# A nanobody against an ArsR family regulator

The starting design is a 125-residue nanobody that sets its CDR2 and CDR3 loops against a DNA-binding transcriptional regulator of the ArsR family, from Nonomuraea. Every structure and binding outcome described here is a computational prediction, and none has been measured.

Target sequence: MTALHPTREQIQLVEVLAALGHPVRAQIVRTLSAQPPDTEMFCGSVLPDVPKSTLTNHWRVLREAGVIVQRPEGRKLFITLRRADLDARFPGLLDLVVQESHAM

Starting nanobody: QVQLQESGGGLVQPGGSLRLSCAASGFTIRTAAMSWVRQAPGEGREWVSYIGPNVNRTRYADSVKGRFTIARDNVKNTLYLLMDSLKSDDTAVYYCARYEPDIDALIIGRPKYVWGQGTQVTVSS

A model of the two together, with the target as the first chain:
């Protein structure tokens, strides 16, 4: 039915770190982090210069690690950063990603 | 029951300061993700500031950075918004909000918030 999303309690640090250990995924998180909390972005707007076929795998990796939520609506897919969940489980982690992502 | 009650709004001159309070009951503010959101006349709600659970990790809208400070007092179970250098553009009803993400609800677009009643801030020219 819906794509797999772990609950807050199911999110594991090693899975989040593995998901963030790629320049494209770090840039995705930086872009989402710049938005107000709980802002949805159309997936095509996040990194418009990266091919959609490349991004599909990156969305899946981030979703399954618990970093993002994917909400389908018609033919569109909306992406939200799971900021409150990540801040609750791993305080300070998102700040490190934002500080480091400028050097892709 | 989870409840939020804002206070401390009022009329202030440009350049002035106010401190808004949000008294929380029915939950522990220390472990909650909390936000301030404002709504100017004839406009939609605009996010202002956020403080994350368990630590004082804060975020601010660009329009208020350097002027507003979000803080919480875990002893009084109260959230604050300290507003300095107020401008007419800051005139709005200010709401405190507790964000309760339910992953199943987020997948279908139904985020969970508990809202306070709001407190009016008016910055007169």
């Amino acid at each position: 039915m819906t794509a797999l999303h772990p609950t807050r309690e199911q999110i594991q640090l090693v899975e989040v770190l593995a998901a963030l250990g790629h320049p494209v995924r770090a840039q995705i998180v930086r872009t989402l982090s710049a938005q107000p909390p709980d802002t949805e972005m159309f997936c095509g707007s996040v990194l418009p210069d990266v091919p959609k076929s490349t991004l599909t795998n990156h969305w899946r990796v981030l979703r399954e690690a618990g970093v993002i939520v994917q909400r389908p609506e018609g033919r569109k897919l909306f992406i939200t950063l799971r900021r409150a969940d990540l801040d609750a489980r791993f305080p300070g982690l998102l700040d490190l990603v934002v500080q480091e992502s400028h050097a892709m | 029951q989870v409840q939020l009650q804002e206070s401390g709004g009022g009329l202030v001159q440009p350049g002035g300061s106010l401190r808004l309070s949000c008294a929380a009951s029915g939950f522990t503010i220390r472990t909650a993700a909390m936000s301030w959101v404002r709504q100017a006349p004839g406009e939609g709600r605009e996010w202002v500031s956020y403080i994350g659970p368990n630590v004082n990790r804060t975020r601010y809208a660009d329009s208020v950075k350097g002027r507003f400070t979000i803080a919480r007092d875990n002893v009084k179970n109260t959230l604050y918004l300290l507003m300095d250098s107020l401008k007419s553009d800051d005139t709005a009803v200010y709401y405190c909000a507790r964000y309760e993400p339910d992953i199943d609800a987020l997948i279908i677009g139904r985020p969970k918030y508990v809202w306070g009643q709001g407190t009016q801030v008016t910055v007169s020219s």

Residues are numbered sequentially along each chain, without an antibody scheme. The binder's framework Trp47 rests on target Pro36 and Pro37. CDR2 covers the region around target Asp87, and its Arg57 forms salt bridges with that aspartate and target Asp95. CDR3 reaches from target Asp38 across to the target's N-terminal loop.

## The Asp38 loop and the Asp87 helix

The first candidate changes binder tyrosine 99 to tryptophan, and its affinity is estimated to be lower than that of the starting design, which remains the running best. In CDR3, Tyr99 hydrogen-bonds to target Asp38 and lies against it and Ala84. The tryptophan variant has no reliable pose; its larger ring may suit neither the space nor the hydrogen bond's geometry.

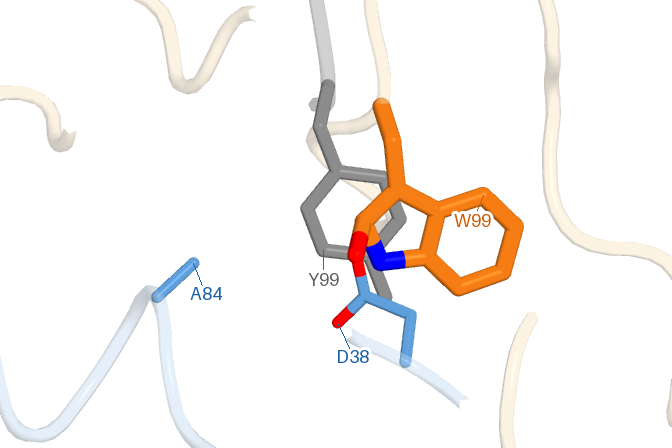
Tyrosine 99 to tryptophan beside target Asp38 and Ala84, with the old side chain gray, the new one orange and target residues blue. These views use one predicted model apiece and draw its polar contacts as dashes; some don't hold up in repeat predictions, and the text doesn't count them.

With tyrosine 50 to alanine in CDR2, predicted affinity appears far lower than that of the running best. Tyr50 lies against target Pro37 and Arg83 and hydrogen-bonds to Asp87. Alanine offers neither ring nor hydroxyl, which may be why the binder can no longer be placed with confidence.

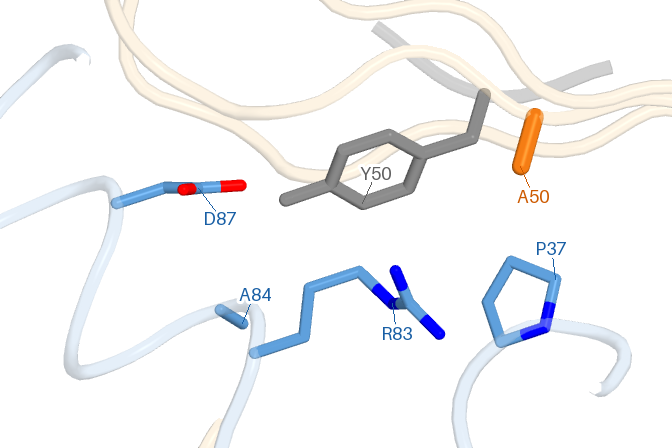
Tyrosine 50 to alanine, with target Pro37, Arg83, Ala84 and Asp87.

## CDR3 between Asp38 and the N-terminal loop

Introduced into CDR3, proline 101 to aspartate is predicted to leave binding about the same, and the running best keeps its proline. Pro101 only grazes target Arg8, Ala84 and Asp85. Aspartate could in principle pair with that arginine, but merely brushes it and forms no salt bridge.

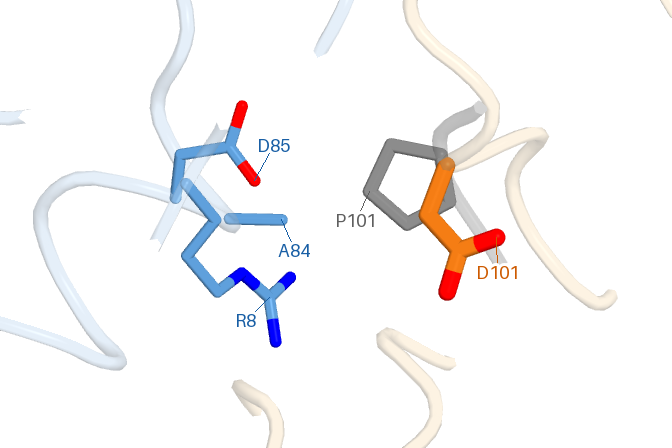
Proline 101 to aspartate, with target Arg8, Ala84 and Asp85.

The affinity of the isoleucine 107 to methionine candidate is estimated to be far below that of the running best. Binder Ile107 sits against Thr2 and His5 of the target's N-terminal loop. Methionine yields no dependable pose, suggesting that a flexible chain of similar hydrophobicity cannot stand in for isoleucine's particular shape.

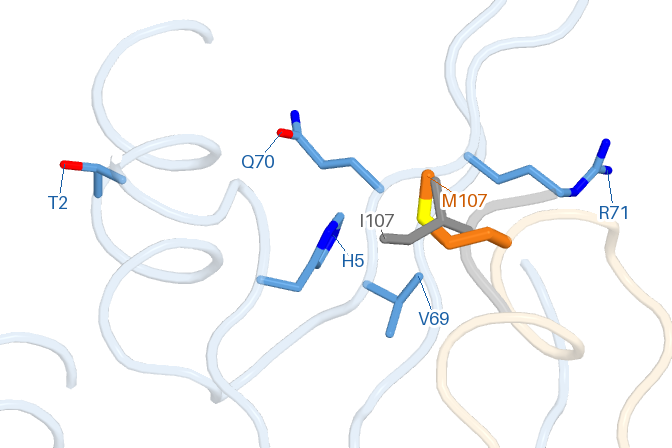
Isoleucine 107 to methionine, with target Thr2, His5 and Val69 to Arg71.

The next candidate combines asparagine 54 to aspartate, tyrosine 99 to asparagine and isoleucine 107 to valine, and its computed affinity appears lower than the running best's. Binder Asn54 scarcely meets target Ala88, while the other replacements shorten side chains that reach target Asp38 and the N-terminal loop. Lost reach is plausible, but the pose is uncertain and no single replacement can be blamed.

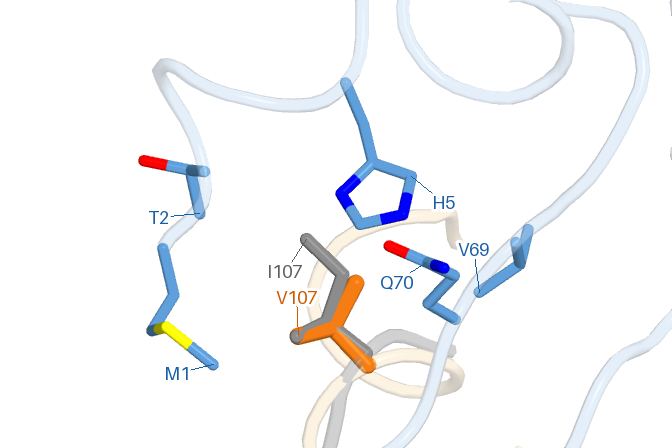
Isoleucine 107 to valine, with target Met1, Thr2, His5, Val69 and Gln70.

In this binder, leucine 106 to phenylalanine is predicted to impair binding severely. CDR3's Leu106 rests on Val69 in a target strand. The variant finds no convincing placement, perhaps because a rigid, flat ring is harder to accommodate here than a chain that can bend.

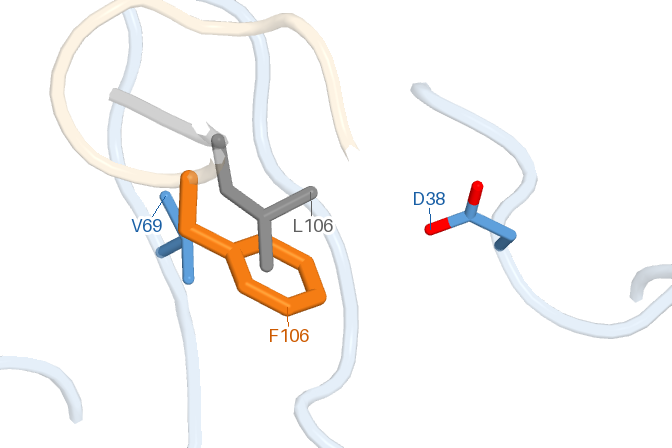
Leucine 106 to phenylalanine, with target Asp38 and Val69.

Changing alanine 33, proline 101 and isoleucine 107 all to tyrosine gives an affinity estimated to be far lower than that of the running best. Ala33 in CDR1 and Pro101 in CDR3 both skim target Ala84, while binder Ile107 meets the N-terminal loop. The added rings may crowd the interface, although without a trustworthy pose or separate tests the cause stays open.

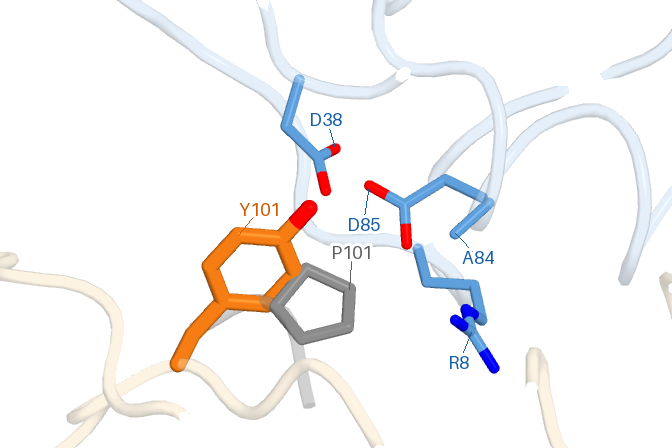
Proline 101 to tyrosine, with the variant laid onto the earlier pose beside target Arg8, Asp38, Ala84 and Asp85.

With tyrosine 99 to arginine, predicted affinity appears higher than that of the running best. Binder Arg99 still lies against target Asp38, but a salt bridge replaces the tyrosine's hydrogen bond. Elsewhere, binder Pro111 settles onto Asp38 and binder Ile103 leaves target Val69. A positive guanidinium group probably complements the carboxylate better than a neutral hydroxyl does. This candidate becomes the running best.

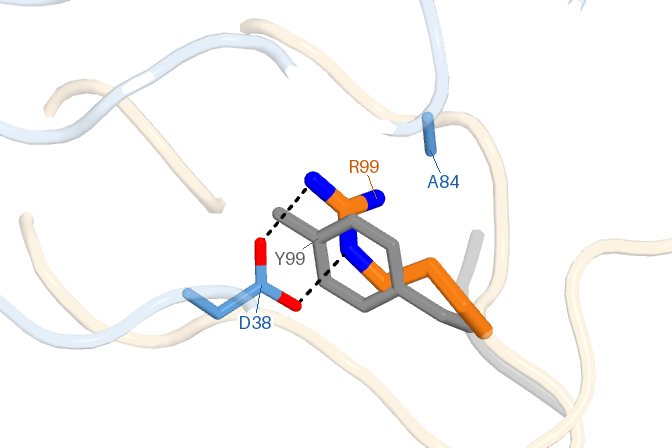
Tyrosine 99 to arginine, with target Asp38 and Ala84.

Introduced into this new background, tyrosine 113 to arginine is expected to weaken binding greatly. CDR3's Tyr113 also leans on target Asp38 and hydrogen-bonds to it, whereas the variant has no settled pose. With binder Arg99 already paired there, another positive charge may bring repulsion while sacrificing the ring's fit.

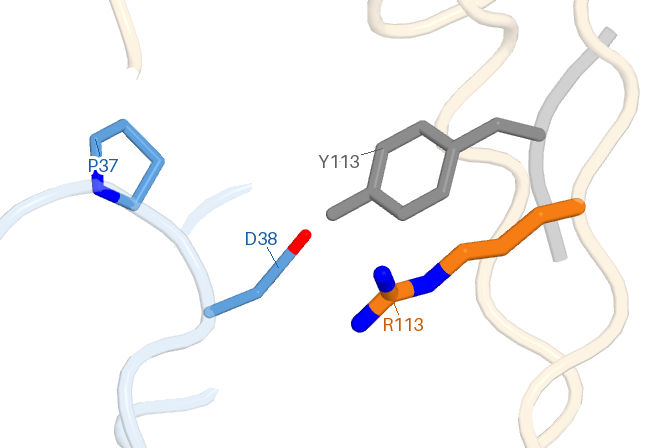
Tyrosine 113 to arginine, with target Pro37 and Asp38.

For proline 101 to glutamine, affinity is estimated to be lower than that of the running best. The proline now grazes only target Arg8, and glutamine adds faint contact with Ala84 and Asp85. Binder Ile103 regains target Val69, while binder Pro111 loses target Asp38. These small exchanges do not clearly explain the decline.

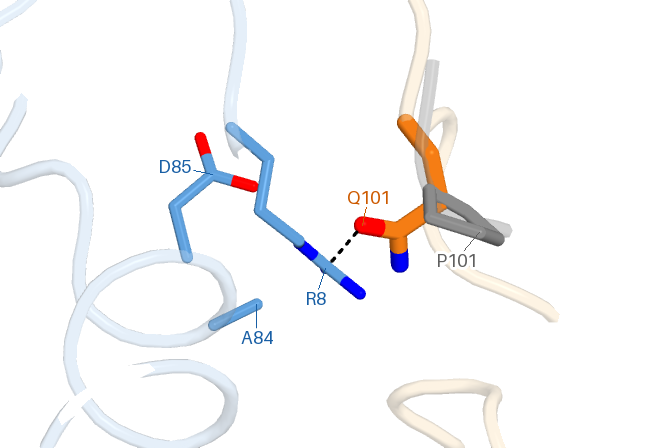
Proline 101 to glutamine, with target Arg8, Ala84 and Asp85.

## The CDR2 face and the flank of CDR3

Asparagine 54 to tyrosine, valine 55 to serine and leucine 106 to arginine come together in a candidate whose computed affinity appears higher than the running best's. In CDR2, Tyr54 rests on target Ala88, which asparagine hardly reached, and Ser55 keeps valine's contact with target Pro91. Binder residue 106 leaves target Val69 to form a salt bridge with Asp85, lying against target Arg82 despite their like charges.

The whole pose shifts. Binder Pro53 moves from target Asp87 to Ala84, and binder Arg59 gains a hydrogen bond to the backbone of target Gln35. Binder Ile103 and Ile107 release target Arg82 and His5 respectively, and binder Asp102 approaches the similarly charged target Asp85. Credit cannot be divided among the replacements, and all three pass into the new running best.

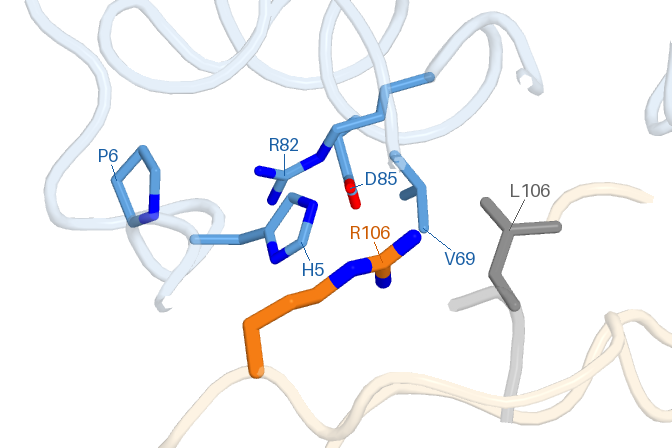
Leucine 106 to arginine, with the old binder laid onto the new pose beside target His5, Pro6, Val69, Arg82 and Asp85.

When introduced into CDR3, proline 111 to asparagine is predicted to impair binding sharply. Pro111 lies against target Asp38 and Glu40, and the variant cannot be positioned reliably. Proline's ring probably supplies both a contact surface and a backbone restraint that asparagine lacks.

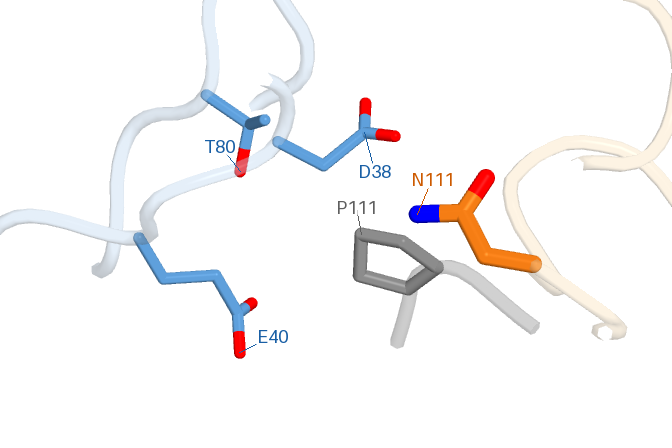
Proline 111 to asparagine, with the variant laid onto the earlier pose beside target Asp38, Glu40 and Thr80.

The tyrosine 50 to tryptophan candidate has an estimated affinity far below that of the running best. Binder Tyr50 still touches target Pro37 and Arg83 and hydrogen-bonds to Asp87, while tryptophan gives no credible pose. Taken with the alanine result, this suggests that the site depends on tyrosine's size and hydroxyl position, beyond aromatic character alone.

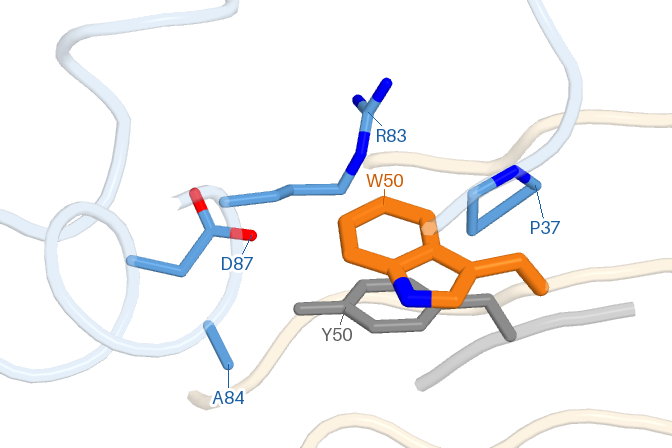
Tyrosine 50 to tryptophan, with target Pro37, Arg83, Ala84 and Asp87.

With arginine 59 to threonine in CDR2, modelled affinity appears far lower than the running best's. Arg59 hydrogen-bonds to the backbone of target Ser33 and Gln35 and lies along the like-charged target Arg83. Threonine retains only a glancing contact with Arg83, and binder Pro111 loses target Glu40. Binder Arg57 gains a salt bridge to target Asp87 and contact with Leu94, but also nears Arg83. The lost backbone bonds seem to outweigh any relief of repulsion.

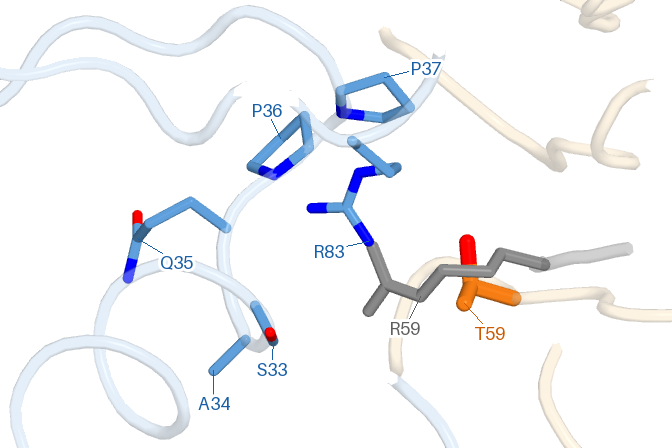
Arginine 59 to threonine, with target Ser33 to Pro37 and Arg83.

In this binder, arginine 99 to phenylalanine is predicted to weaken binding greatly. Phenylalanine can offer target Asp38 neither arginine's salt bridge nor the original tyrosine's hydrogen bond, and no clear pose emerges. As with tryptophan, hydrophobic bulk seems a poor partner for this carboxylate.

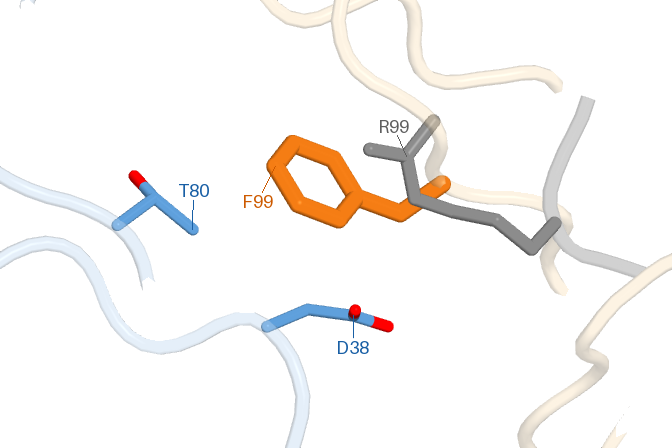
Arginine 99 to phenylalanine, with target Asp38 and Thr80.

A candidate carrying glycine 52 to tyrosine, glycine 109 to glutamate and proline 111 to arginine is estimated to have far lower affinity than the running best. Binder Gly52 and Gly109 lightly touch target Asp87 and Arg71 respectively, and binder Pro111 covers target Asp38 and Glu40. The new charges look complementary, yet the pose is unresolved. Added bulk or altered loop geometry could be responsible, and the effects cannot be separated.

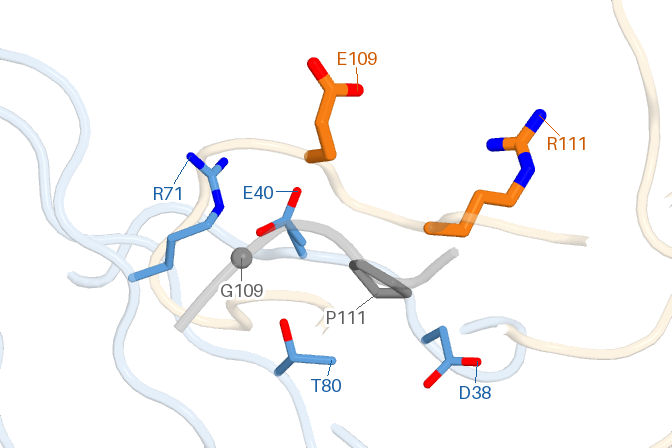
Proline 111 to arginine and glycine 109 to glutamate, with the variant laid onto the earlier pose beside target Asp38, Glu40, Arg71 and Thr80.

## Around target Arg83 and His5

With arginine 59 to tyrosine, predicted affinity appears far lower than that of the running best. The tyrosine stays against target Arg83 and hydrogen-bonds to Asp87, but gives up the backbone bonds to target Ser33 and Gln35. Binder Tyr54 also leaves target Ala88, while binder Arg106 gains target Leu4. As with threonine, the missing backbone bonds are a likely cost.

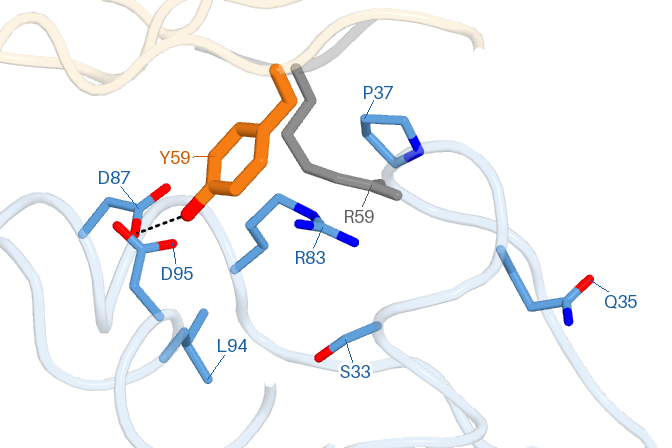
Arginine 59 to tyrosine, with target Ser33, Gln35, Arg83 and Asp87.

Introduced into CDR3, isoleucine 108 to proline is predicted to improve binding. Ile108 spreads over target Thr2, Ala3, His5 and Arg71, whereas proline sits on His5 and Val69. Binder Arg106 gains a backbone-to-backbone hydrogen bond with target His5, binder Ile107 meets target Leu4, and binder Asp102 is no longer close to target Asp85. Proline may hold CDR3 in a shape suited to the N-terminal loop. The replacement is carried into the running best.

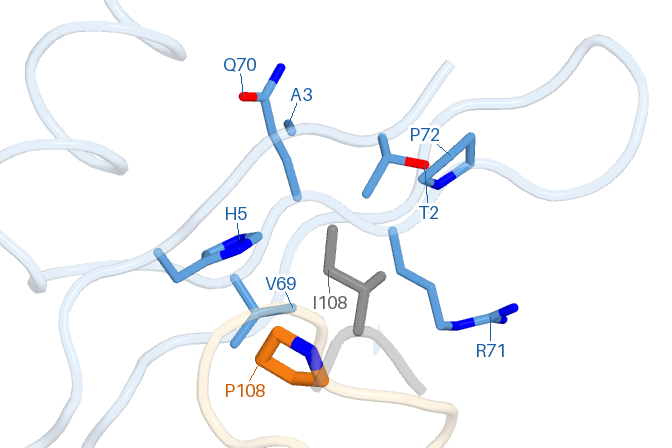
Isoleucine 108 to proline, with target Thr2, Ala3, His5, Val69 and Arg71.

On this background, arginine 59 to tyrosine gives an affinity estimated to be lower than that of the running best. Tyrosine again keeps contact with target Arg83 and hydrogen-bonds to Asp87, but binder Tyr50 loses its own bond to that aspartate, and binder Arg99 fits less closely against target Asp38. Here binder Arg59 has no bonds to the target backbone to surrender, which may explain the smaller penalty; competition between the tyrosines may account for what remains.

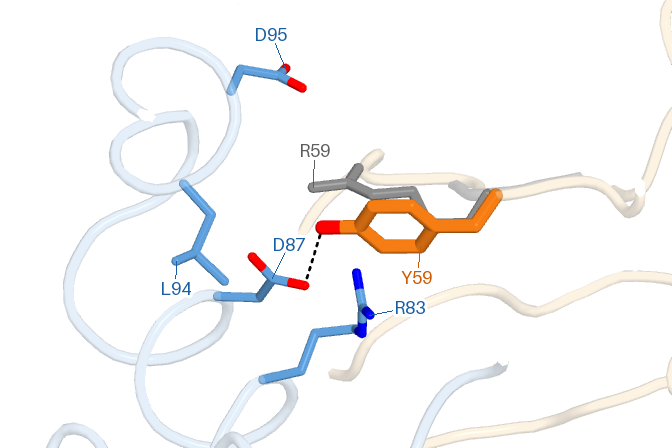
Arginine 59 to tyrosine, with target Arg83, Asp87, Leu94 and Asp95.

## The interface as a whole

The best design overall carries asparagine 54 to tyrosine, valine 55 to serine, tyrosine 99 to arginine, leucine 106 to arginine and isoleucine 108 to proline. It is predicted to bind far better than the starting design, with a confidently modelled interface.

Final nanobody: QVQLQESGGGLVQPGGSLRLSCAASGFTIRTAAMSWVRQAPGEGREWVSYIGPYSNRTRYADSVKGRFTIARDNVKNTLYLLMDSLKSDDTAVYYCARREPDIDARIPGRPKYVWGQGTQVTVSS

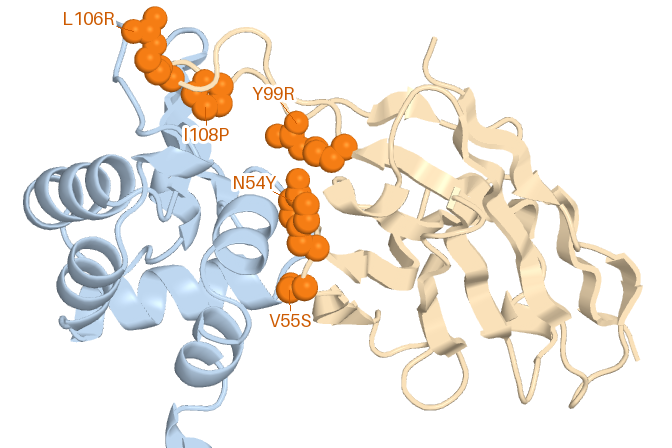
The whole final complex, with the target pale blue, the binder pale orange and side chains that differ from the start as orange spheres.

At target Asp38, the predictions favor a salt bridge from binder Arg99, accompanied by a hydrogen-bonding tyrosine at 113 and proline at 111. Between target Pro37 and Asp87 they favor tyrosine at binder position 50, with arginine at 59 despite the neighboring positive charge. Binder Trp47 on the target's prolines and Arg57 paired with target Asp95 complete this face, although neither is varied.

Along the target's N-terminal loop, the predictions favor isoleucine at binder position 107 and proline at 108, with the backbone of residue 106 bonded to target His5. Binder Tyr54, Ser55 and Arg106 are supported only as a group, and Arg106's salt bridge is absent from the final model.

The predictions disfavor tryptophan or phenylalanine at binder position 99, phenylalanine at 106, methionine at 107, glutamine at 101, arginine at 113, loss of Pro111, and a smaller or larger side chain at 50. They favor a charged partner for this target where it fits the local geometry and leaves the surrounding rings and hydrogen bonds in place.